# Designing a minibinder for a Pectinatus universal stress protein

An isoleucine on one of the target's strands offers a binder two handholds: a branched, nonpolar side chain and a backbone open to hydrogen bonding. It belongs to a nucleotide-binding universal stress UspA family protein from Pectinatus. Nothing here is measured, and every structure and outcome comes from computational prediction.

The target sequence, which may be one domain of the protein: MREIKSILVPIDGSVHSERALEQAIYIAGLSQAELVVLYVIDLNTAVSAVERMSLDTYVPDDIDKEGKRVLEQAKKKVSAAKREASYVLKIGDPSKMILKYSKDKKSDLIVMGSRGLGTIKQIIMGSVSQYLVSRADCPVLIVR

The starting binder, 81 residues long: SERERARERVLEEAREALAGAPEDVARLFSDEVLRKLAELEISDEQQARLASGFLRALREGRLTPRHARTVVRIIEDVADQ

Modelled complex:
Amino acid sequence: MREIKSILVPIDGSVHSERALEQAIYIAGLSQAELVVLYVIDLNTAVSAVERMSLDTYVPDDIDKEGKRVLEQAKKKVSAAKREASYVLKIGDPSKMILKYSKDKKSDLIVMGSRGLGTIKQIIMGSVSQYLVSRADCPVLIVR
Amino acid sequence: SERERARERVLEEAREALAGAPEDVARLFSDEVLRKLAELEISDEQQARLASGFLRALREGRLTPRHARTVVRIIEDVADQ
Repeated sequence: MREIKSILVPIDGSVHSERALEQAIYIAGLSQAELVVLYVIDLNTAVSAVERMSLDTYVPDDIDKEGKRVLEQAKKKVSAAKREASYVLKIGDPSKMILKYSKDKKSDLIVMGSRGLGTIKQIIMGSVSQYLVSRADCPVLIVR
Repeated sequence: SERERARERVLEEAREALAGAPEDVARLFSDEVLRKLAELEISDEQQARLASGFLRALREGRLTPRHARTVVRIIEDVADQ
């Protein structure tokens, strides 16, 4: 039986990820587990930023801006519940990055939304959640 | 192998681009970071597009130190995923 000491919560600003965070806060309160809230900046965003740099424009493109905004909102929610969390911002493919992070940090539980921002309502589970359920080394709690 | 030769070609290109870069930018690209950049170029299409864009920006001398630190972070995160 695995003791839950670290809970990984991937978020993307979607309603489903917000519900997942709320559930993770509750579980952390019961288990005294540490929360790690992870935002992954998608590769398409990074590619777009890089391509804009090569167009000889001087408008700064803060690739972190959206992720920082979403993590700050998450921080307010966690703090309001009188919990502490680590806030992590990564760049890459969300499915691979979340899996790699969970394995490297030996997460005991992943709590995530069933769908993300771009998933249509006809889809019960998005591609990221499906990927993690099939490959993660720890339990995955899917929050609808 | 063909993969190893391709990687070495990209690495050489990146080193040449850095030789022409300002020192405060060039020093941010360690040899380890350059190897990771070369790996991105020979990976999938999205990673290759990132690497090509970074190489172009290096060659054209348009990276500020702030932008270079962001580029290095992207290289490290994507290579390590």

The binder meets the target mainly through helices 4 and 5. On helix 4, Q46, R49, L50 and F54 lie along the target's helical surface from L43 to E51. In the connecting loop, R62 pairs with target D56. On helix 5, I74 and D77 rest on the isoleucine, target I91, while R73 pairs with target D64. Each candidate is made from the working design, the best sequence so far.

## Candidate 1: E41Y, P65R and V78I

Against the starting design, E41Y with P65R and V78I likely loses on predicted binding. Binder positions 41 and 65 make no lasting target contact before or after, and the larger I78 meets target L43 as valine does. Binder R73 gains a hydrogen bond to the backbone of target L89, but binder Q46 stops packing against target L43. Crowding there is possible, though no single edit can be blamed.

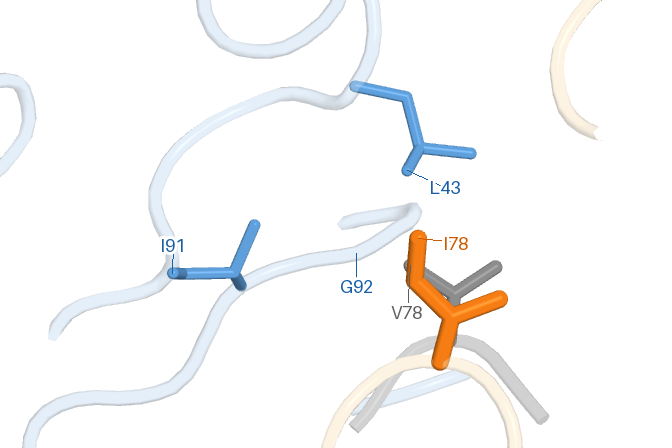
V78I near target L43, I91 and G92, with the old side chain gray, the new one orange and target residues blue. Here and below, any dashes link polar atoms that lie close in one sampled model; the text counts only contacts that most of the models share.

## Candidate 2: R49Q, G53N and R66V

Should the binder carry R49Q, G53N and R66V, its affinity is predicted to fall. Binder R49 lies against target V47 and forms a salt bridge with target E51, whereas the shorter, neutral glutamine does neither. N53 loses glycine's faint touch on target V50, and binder position 66 stays unengaged. The lost arginine is the most plausible cause.

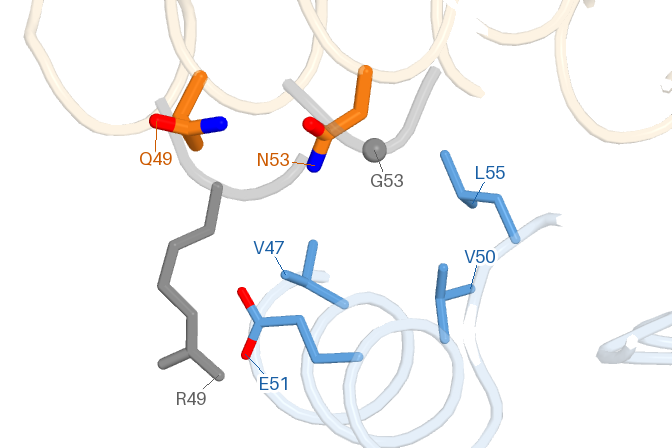
R49Q and G53N beside target V47, V50, E51 and L55.

## Candidate 3: R49Q, F54E and R73Y

The variant with R49Q, F54E and R73Y probably binds far less strongly in the model. No reliable binding arrangement emerges, so only the old contacts offer clues. The edits remove the charged partners of target E51 and D64 and put an acid where phenylalanine covers target V50. Any of these could contribute.

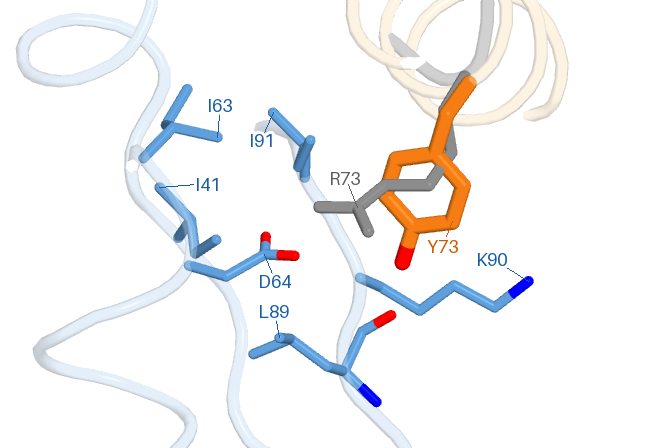
R73Y overlaid on the earlier pose, near target I41, D64, L89 and I91.

## Candidate 4: R73E

Against the working design, R73E is expected to lose on binding. The salt bridge from helix 5 to target D64 disappears, and glutamate finds no stable partner. Reversing the charge presumably turns attraction into repulsion. The starting sequence remains the working design.

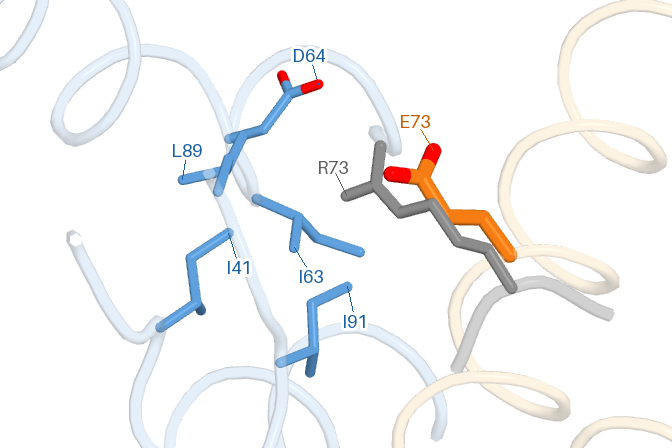
R73E with target I41, I63, D64, L89 and I91.

## Candidate 5: H67D

Should the binder carry H67D, its predicted affinity rises. Histidine at this helix 5 position has no persistent contact, but aspartate sits against target Y58 and hydrogen bonds to it. A carboxylate is a good acceptor for a tyrosine hydroxyl. Binder R56, T70 and R73 also gain packing against target S54, I63 and I91, respectively, suggesting a closer overall fit. H67D joins the working design.

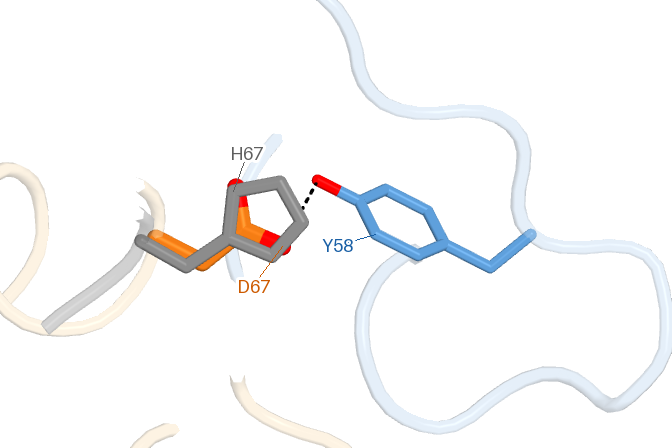
H67D beside target Y58.

## Candidate 6: R49K, L63E and Q81Y

The variant with R49K, L63E and Q81Y is predicted to bind much less strongly. Its placement on the target is uncertain. Lysine keeps a positive charge for target E51 but has a different reach, L63E brings an acid to a loop position that grazes target M53, and tyrosine replaces a terminal glutamine that meets target M97 and the D93 backbone. Their effects cannot be separated.

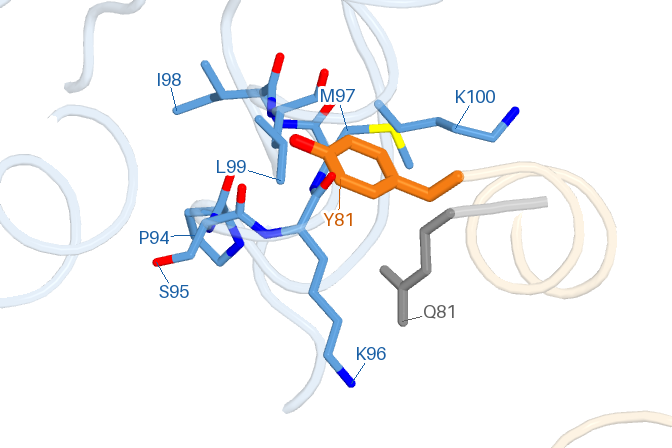
Q81Y laid onto the earlier pose, among target residues P94 through K100.

## Candidate 7: E23P

Against the working design, E23P likely loses on modelled binding. This helix 2 position has no regular target contact with either side chain. Yet the hydrogen bond from binder D67 to target Y58 vanishes, along with packing by binder R56 and T70, while binder R66 gains a salt bridge to target D61. Proline may disturb the fold, but no direct contact explains the result.

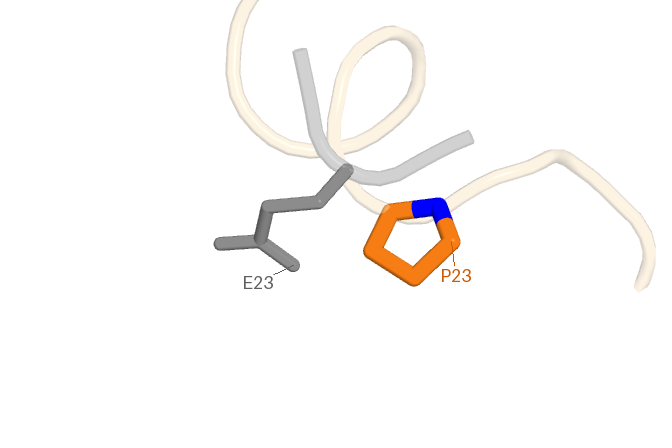
E23P, with no target residue near enough to draw.

## Candidate 8: R73I

Should the binder carry R73I, its affinity is expected to fall sharply. Arginine both pairs with target D64 and leans on target I91. Isoleucine only brushes I91, and binder D67 also loses its hold on target Y58. A short, branched, nonpolar side chain seems poorly suited to this partly charged site.

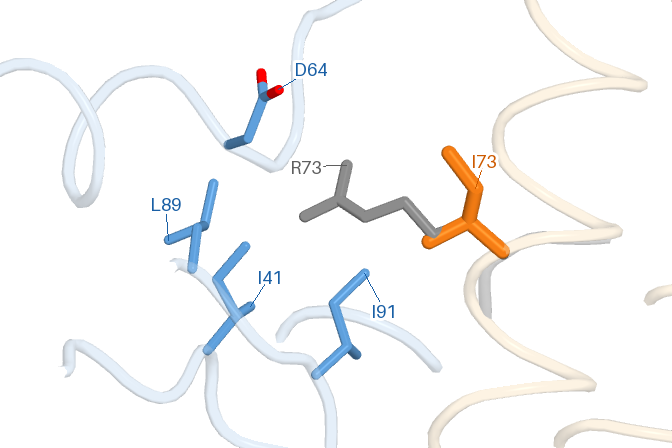
R73I with target I41, D64, L89 and I91.

## Candidate 9: F54I, R56E and R73Q

The variant with F54I, R56E and R73Q probably binds far more strongly, according to the prediction. I54 still covers target V50, E56 only skims target S54 where arginine packs, and Q73 keeps contact with target I91 but gives up the D64 salt bridge. Elsewhere, binder R62 gains a hydrogen bond to the backbone of target L55, binder R66 pairs with target D62, and binder I74 leaves target I63.

No edit can take the credit alone, but the D64 salt bridge is evidently dispensable in this setting. All three edits enter the working design.

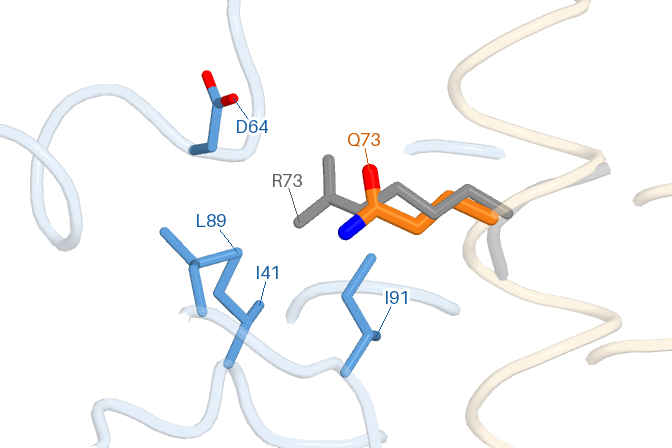
R73Q with target I41, D64, L89 and I91.

## Candidate 10: A57P, R62N and D77N

Against the working design, A57P with R62N and D77N is predicted to lose heavily on binding. No dependable pose is found. Before the edits, binder A57 and R62 hydrogen bond to target S54, R62 pairs with target D56, and D77 pairs with target K90. The asparagines remove both charges and proline may distort helix 4, so several anchors are at risk together.

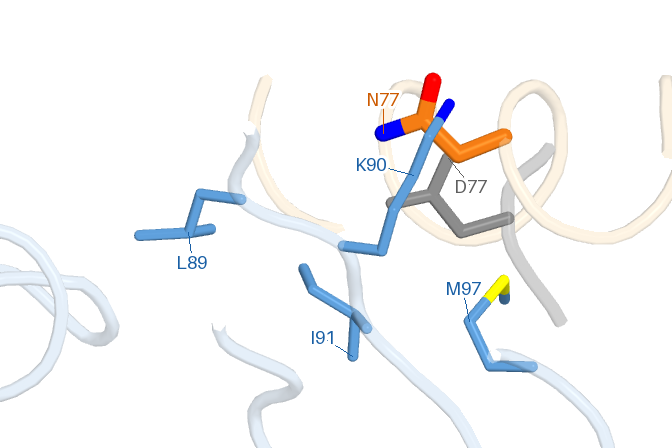
D77N superimposed on the earlier pose, with target L89, K90, I91 and M97.

## Candidate 11: D44S and D80N

Should the binder carry D44S and D80N, its computed affinity falls steeply. In its loop, S44 loses a marginal contact with target K96, while N80 on helix 5 keeps the backbone hydrogen bond to target K100. Binder L50 lets go of target A46, and binder A57 and E60 leave target S54, although binder R62 and Q81 gain packing. The small changes at the edited positions do not explain so large a drop.

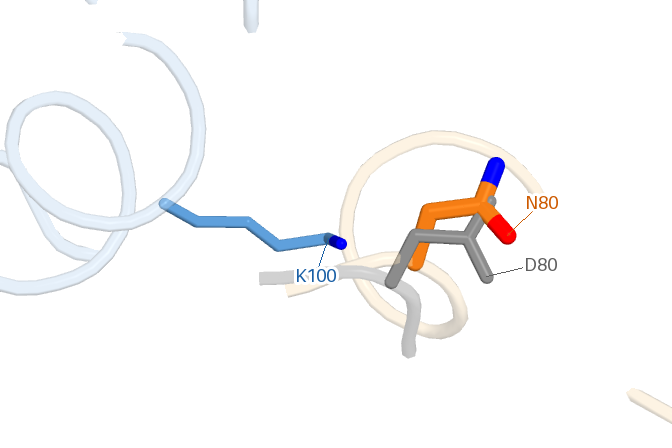
D80N beside target K100.

## Candidate 12: I74E

The I74E variant is expected to bind far less strongly. Isoleucine on helix 5 touches both target A46 and I91, linking the helical and strand portions of the site. With glutamate, the binder cannot be placed confidently. The likely reason is the cost of stripping water from a charge set between nonpolar side chains.

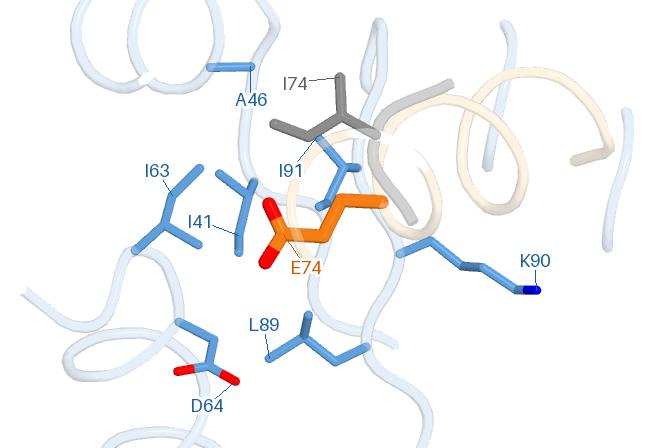
I74E overlaid on the earlier pose, near target I41, A46, I63 and I91.

## Candidate 13: L50E, D77T and D80E

Against the working design, L50E with D77T and D80E likely loses by a wide margin on predicted binding. The complex has no trustworthy pose. L50E puts a charge where leucine covers target A46, V47 and V50, and threonine cannot reproduce the salt bridge from binder D77 to target K90. D80E looks milder, since the old contact is a backbone hydrogen bond, but its share is unknown.

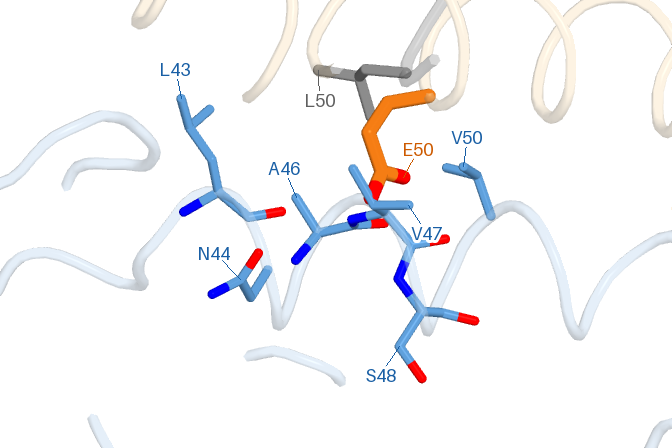
L50E laid onto the earlier pose, near target L43, A46, V47 and V50.

## Candidate 14: Q73R and D80W

Should the binder carry Q73R and D80W, its affinity is predicted to rise. R73 restores the salt bridge to target D64 while still touching target I91. W80 keeps the backbone hydrogen bond to target K100 and spreads its broad ring against target M97, K100, Y101 and D104. Binder R66 trades target D62 for the backbone of target D61. Either edit may supply the gain, and both are carried forward.

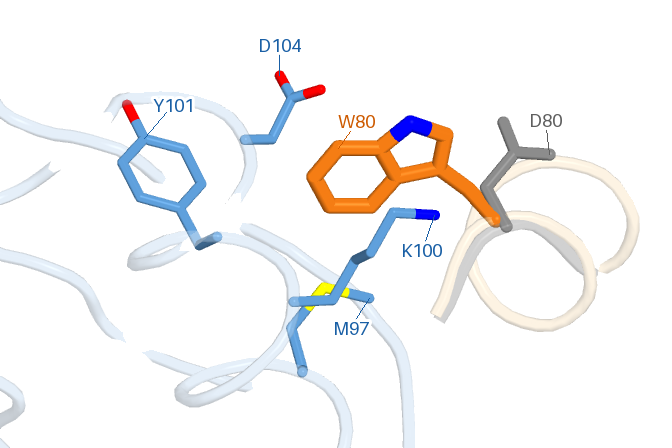
D80W with target M97, K100, Y101 and D104.

## Candidate 15: L63M and D77P

The variant with L63M and D77P probably binds much less strongly in the model. M63 loses leucine's contact with target M53, and P77 loses aspartate's grip on target K90 and I91. The binder shifts, shedding helix 4 contacts too. Proline lacks the amide hydrogen that a helix relies on, making it the stronger suspect, though it is not tested alone.

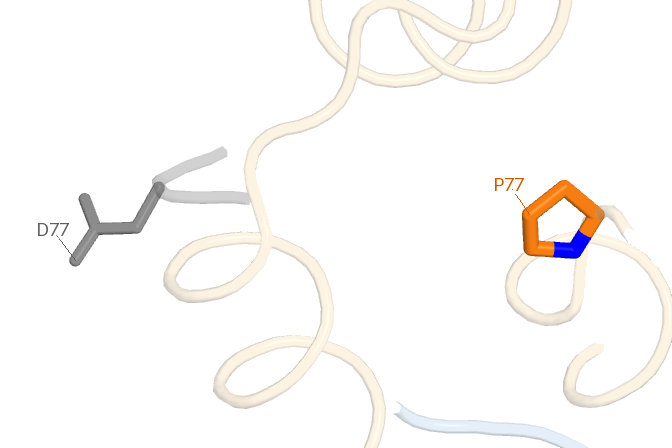
D77P with the earlier binder laid onto the new pose and no target residue within drawing range.

## Candidate 16: R49T

Against the working design, R49T is expected to lose heavily on binding. Threonine keeps neither the packing against target V47 nor the salt bridge to target E51, and the binder adopts a different pose. This lone edit suggests that arginine's length and charged tip help hold helix 4 in register.

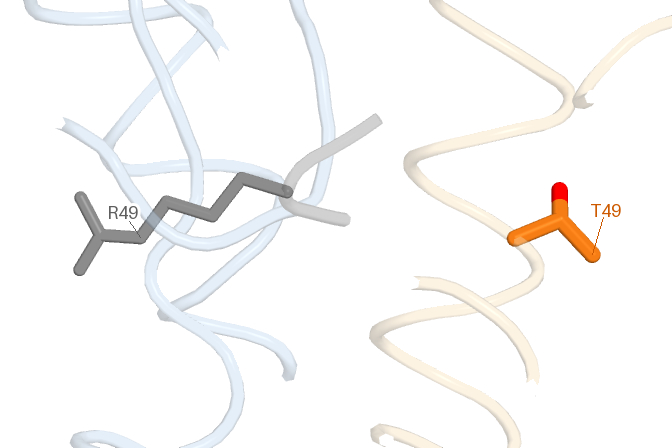
R49T with the earlier binder overlaid on the new pose and no target residue close enough to show.

## Candidate 17: L50F, R62T and D77P

Should the binder carry L50F, R62T and D77P, its modelled affinity falls greatly. No convincing complex results. Phenylalanine may crowd leucine's place against target A46 and V47, threonine cannot form a salt bridge with target D56, and proline removes the partner of target K90 while possibly kinking helix 5. The blame cannot be divided.

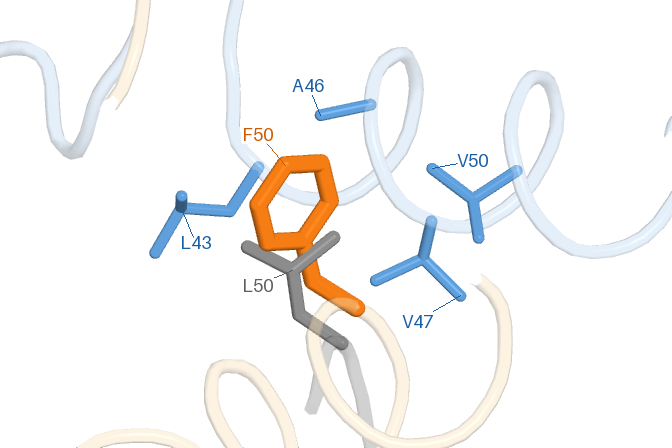
L50F superimposed on the earlier pose, with target L43, A46, V47 and V50.

## Candidate 18: D67P

The D67P variant is predicted to bind less strongly. Proline preserves the packing against target M53 and Y58 but loses the hydrogen bond to Y58. Binder T70 gains contact with target M53, while binder R66 releases the backbone of target D61. Packing alone appears not to replace aspartate's polar bond, and the working design keeps D67.

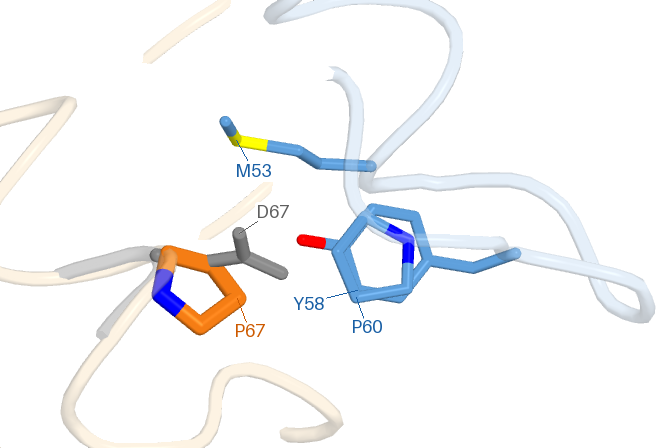
D67P with target M53, Y58 and P60.

## The final design

The best design is candidate 14, which carries F54I, R56E, H67D and D80W, with position 73 back at arginine. It is predicted to bind far more strongly than the start, and its interface is modelled with confidence.

Its sequence: SERERARERVLEEAREALAGAPEDVARLFSDEVLRKLAELEISDEQQARLASGILEALREGRLTPRDARTVVRIIEDVAWQ

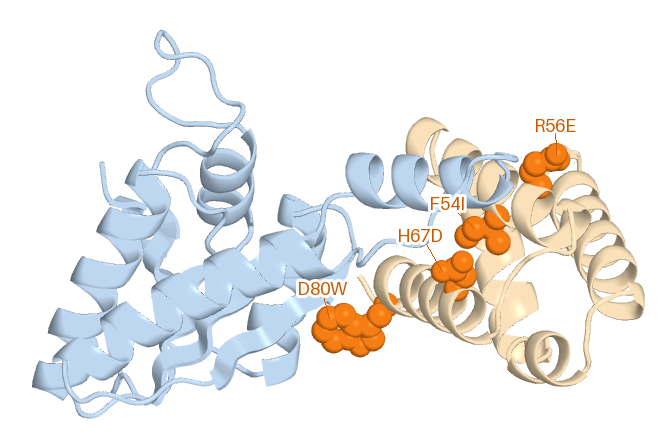
The final complex, with the target pale blue, the binder pale orange and side chains that differ from the start as orange spheres.

## What this target wants from a binder

The predictions favor a nonpolar center, with binder L50, I54 and I74 covering target A46, V47, V50 and I91. Around it they favor matched charges: binder R49 for target E51, R62 for target D56, and D77 for target K90 and the I91 backbone. Single edits support R49 and I74, while the case for the others rests on contacts and combined edits.

Toward the edges, they favor a hydrogen bond acceptor such as aspartate at binder position 67, facing target Y58, and a long, polar, nonacidic side chain at 73, either arginine or glutamine. A broad aromatic at binder position 80 appears to suit the target helix around Y101, although its benefit is seen only alongside Q73R.

The predictions argue against acids in the nonpolar center or opposite target D64, against shortening the binder's charged anchors, and against proline in its helices, even away from the interface.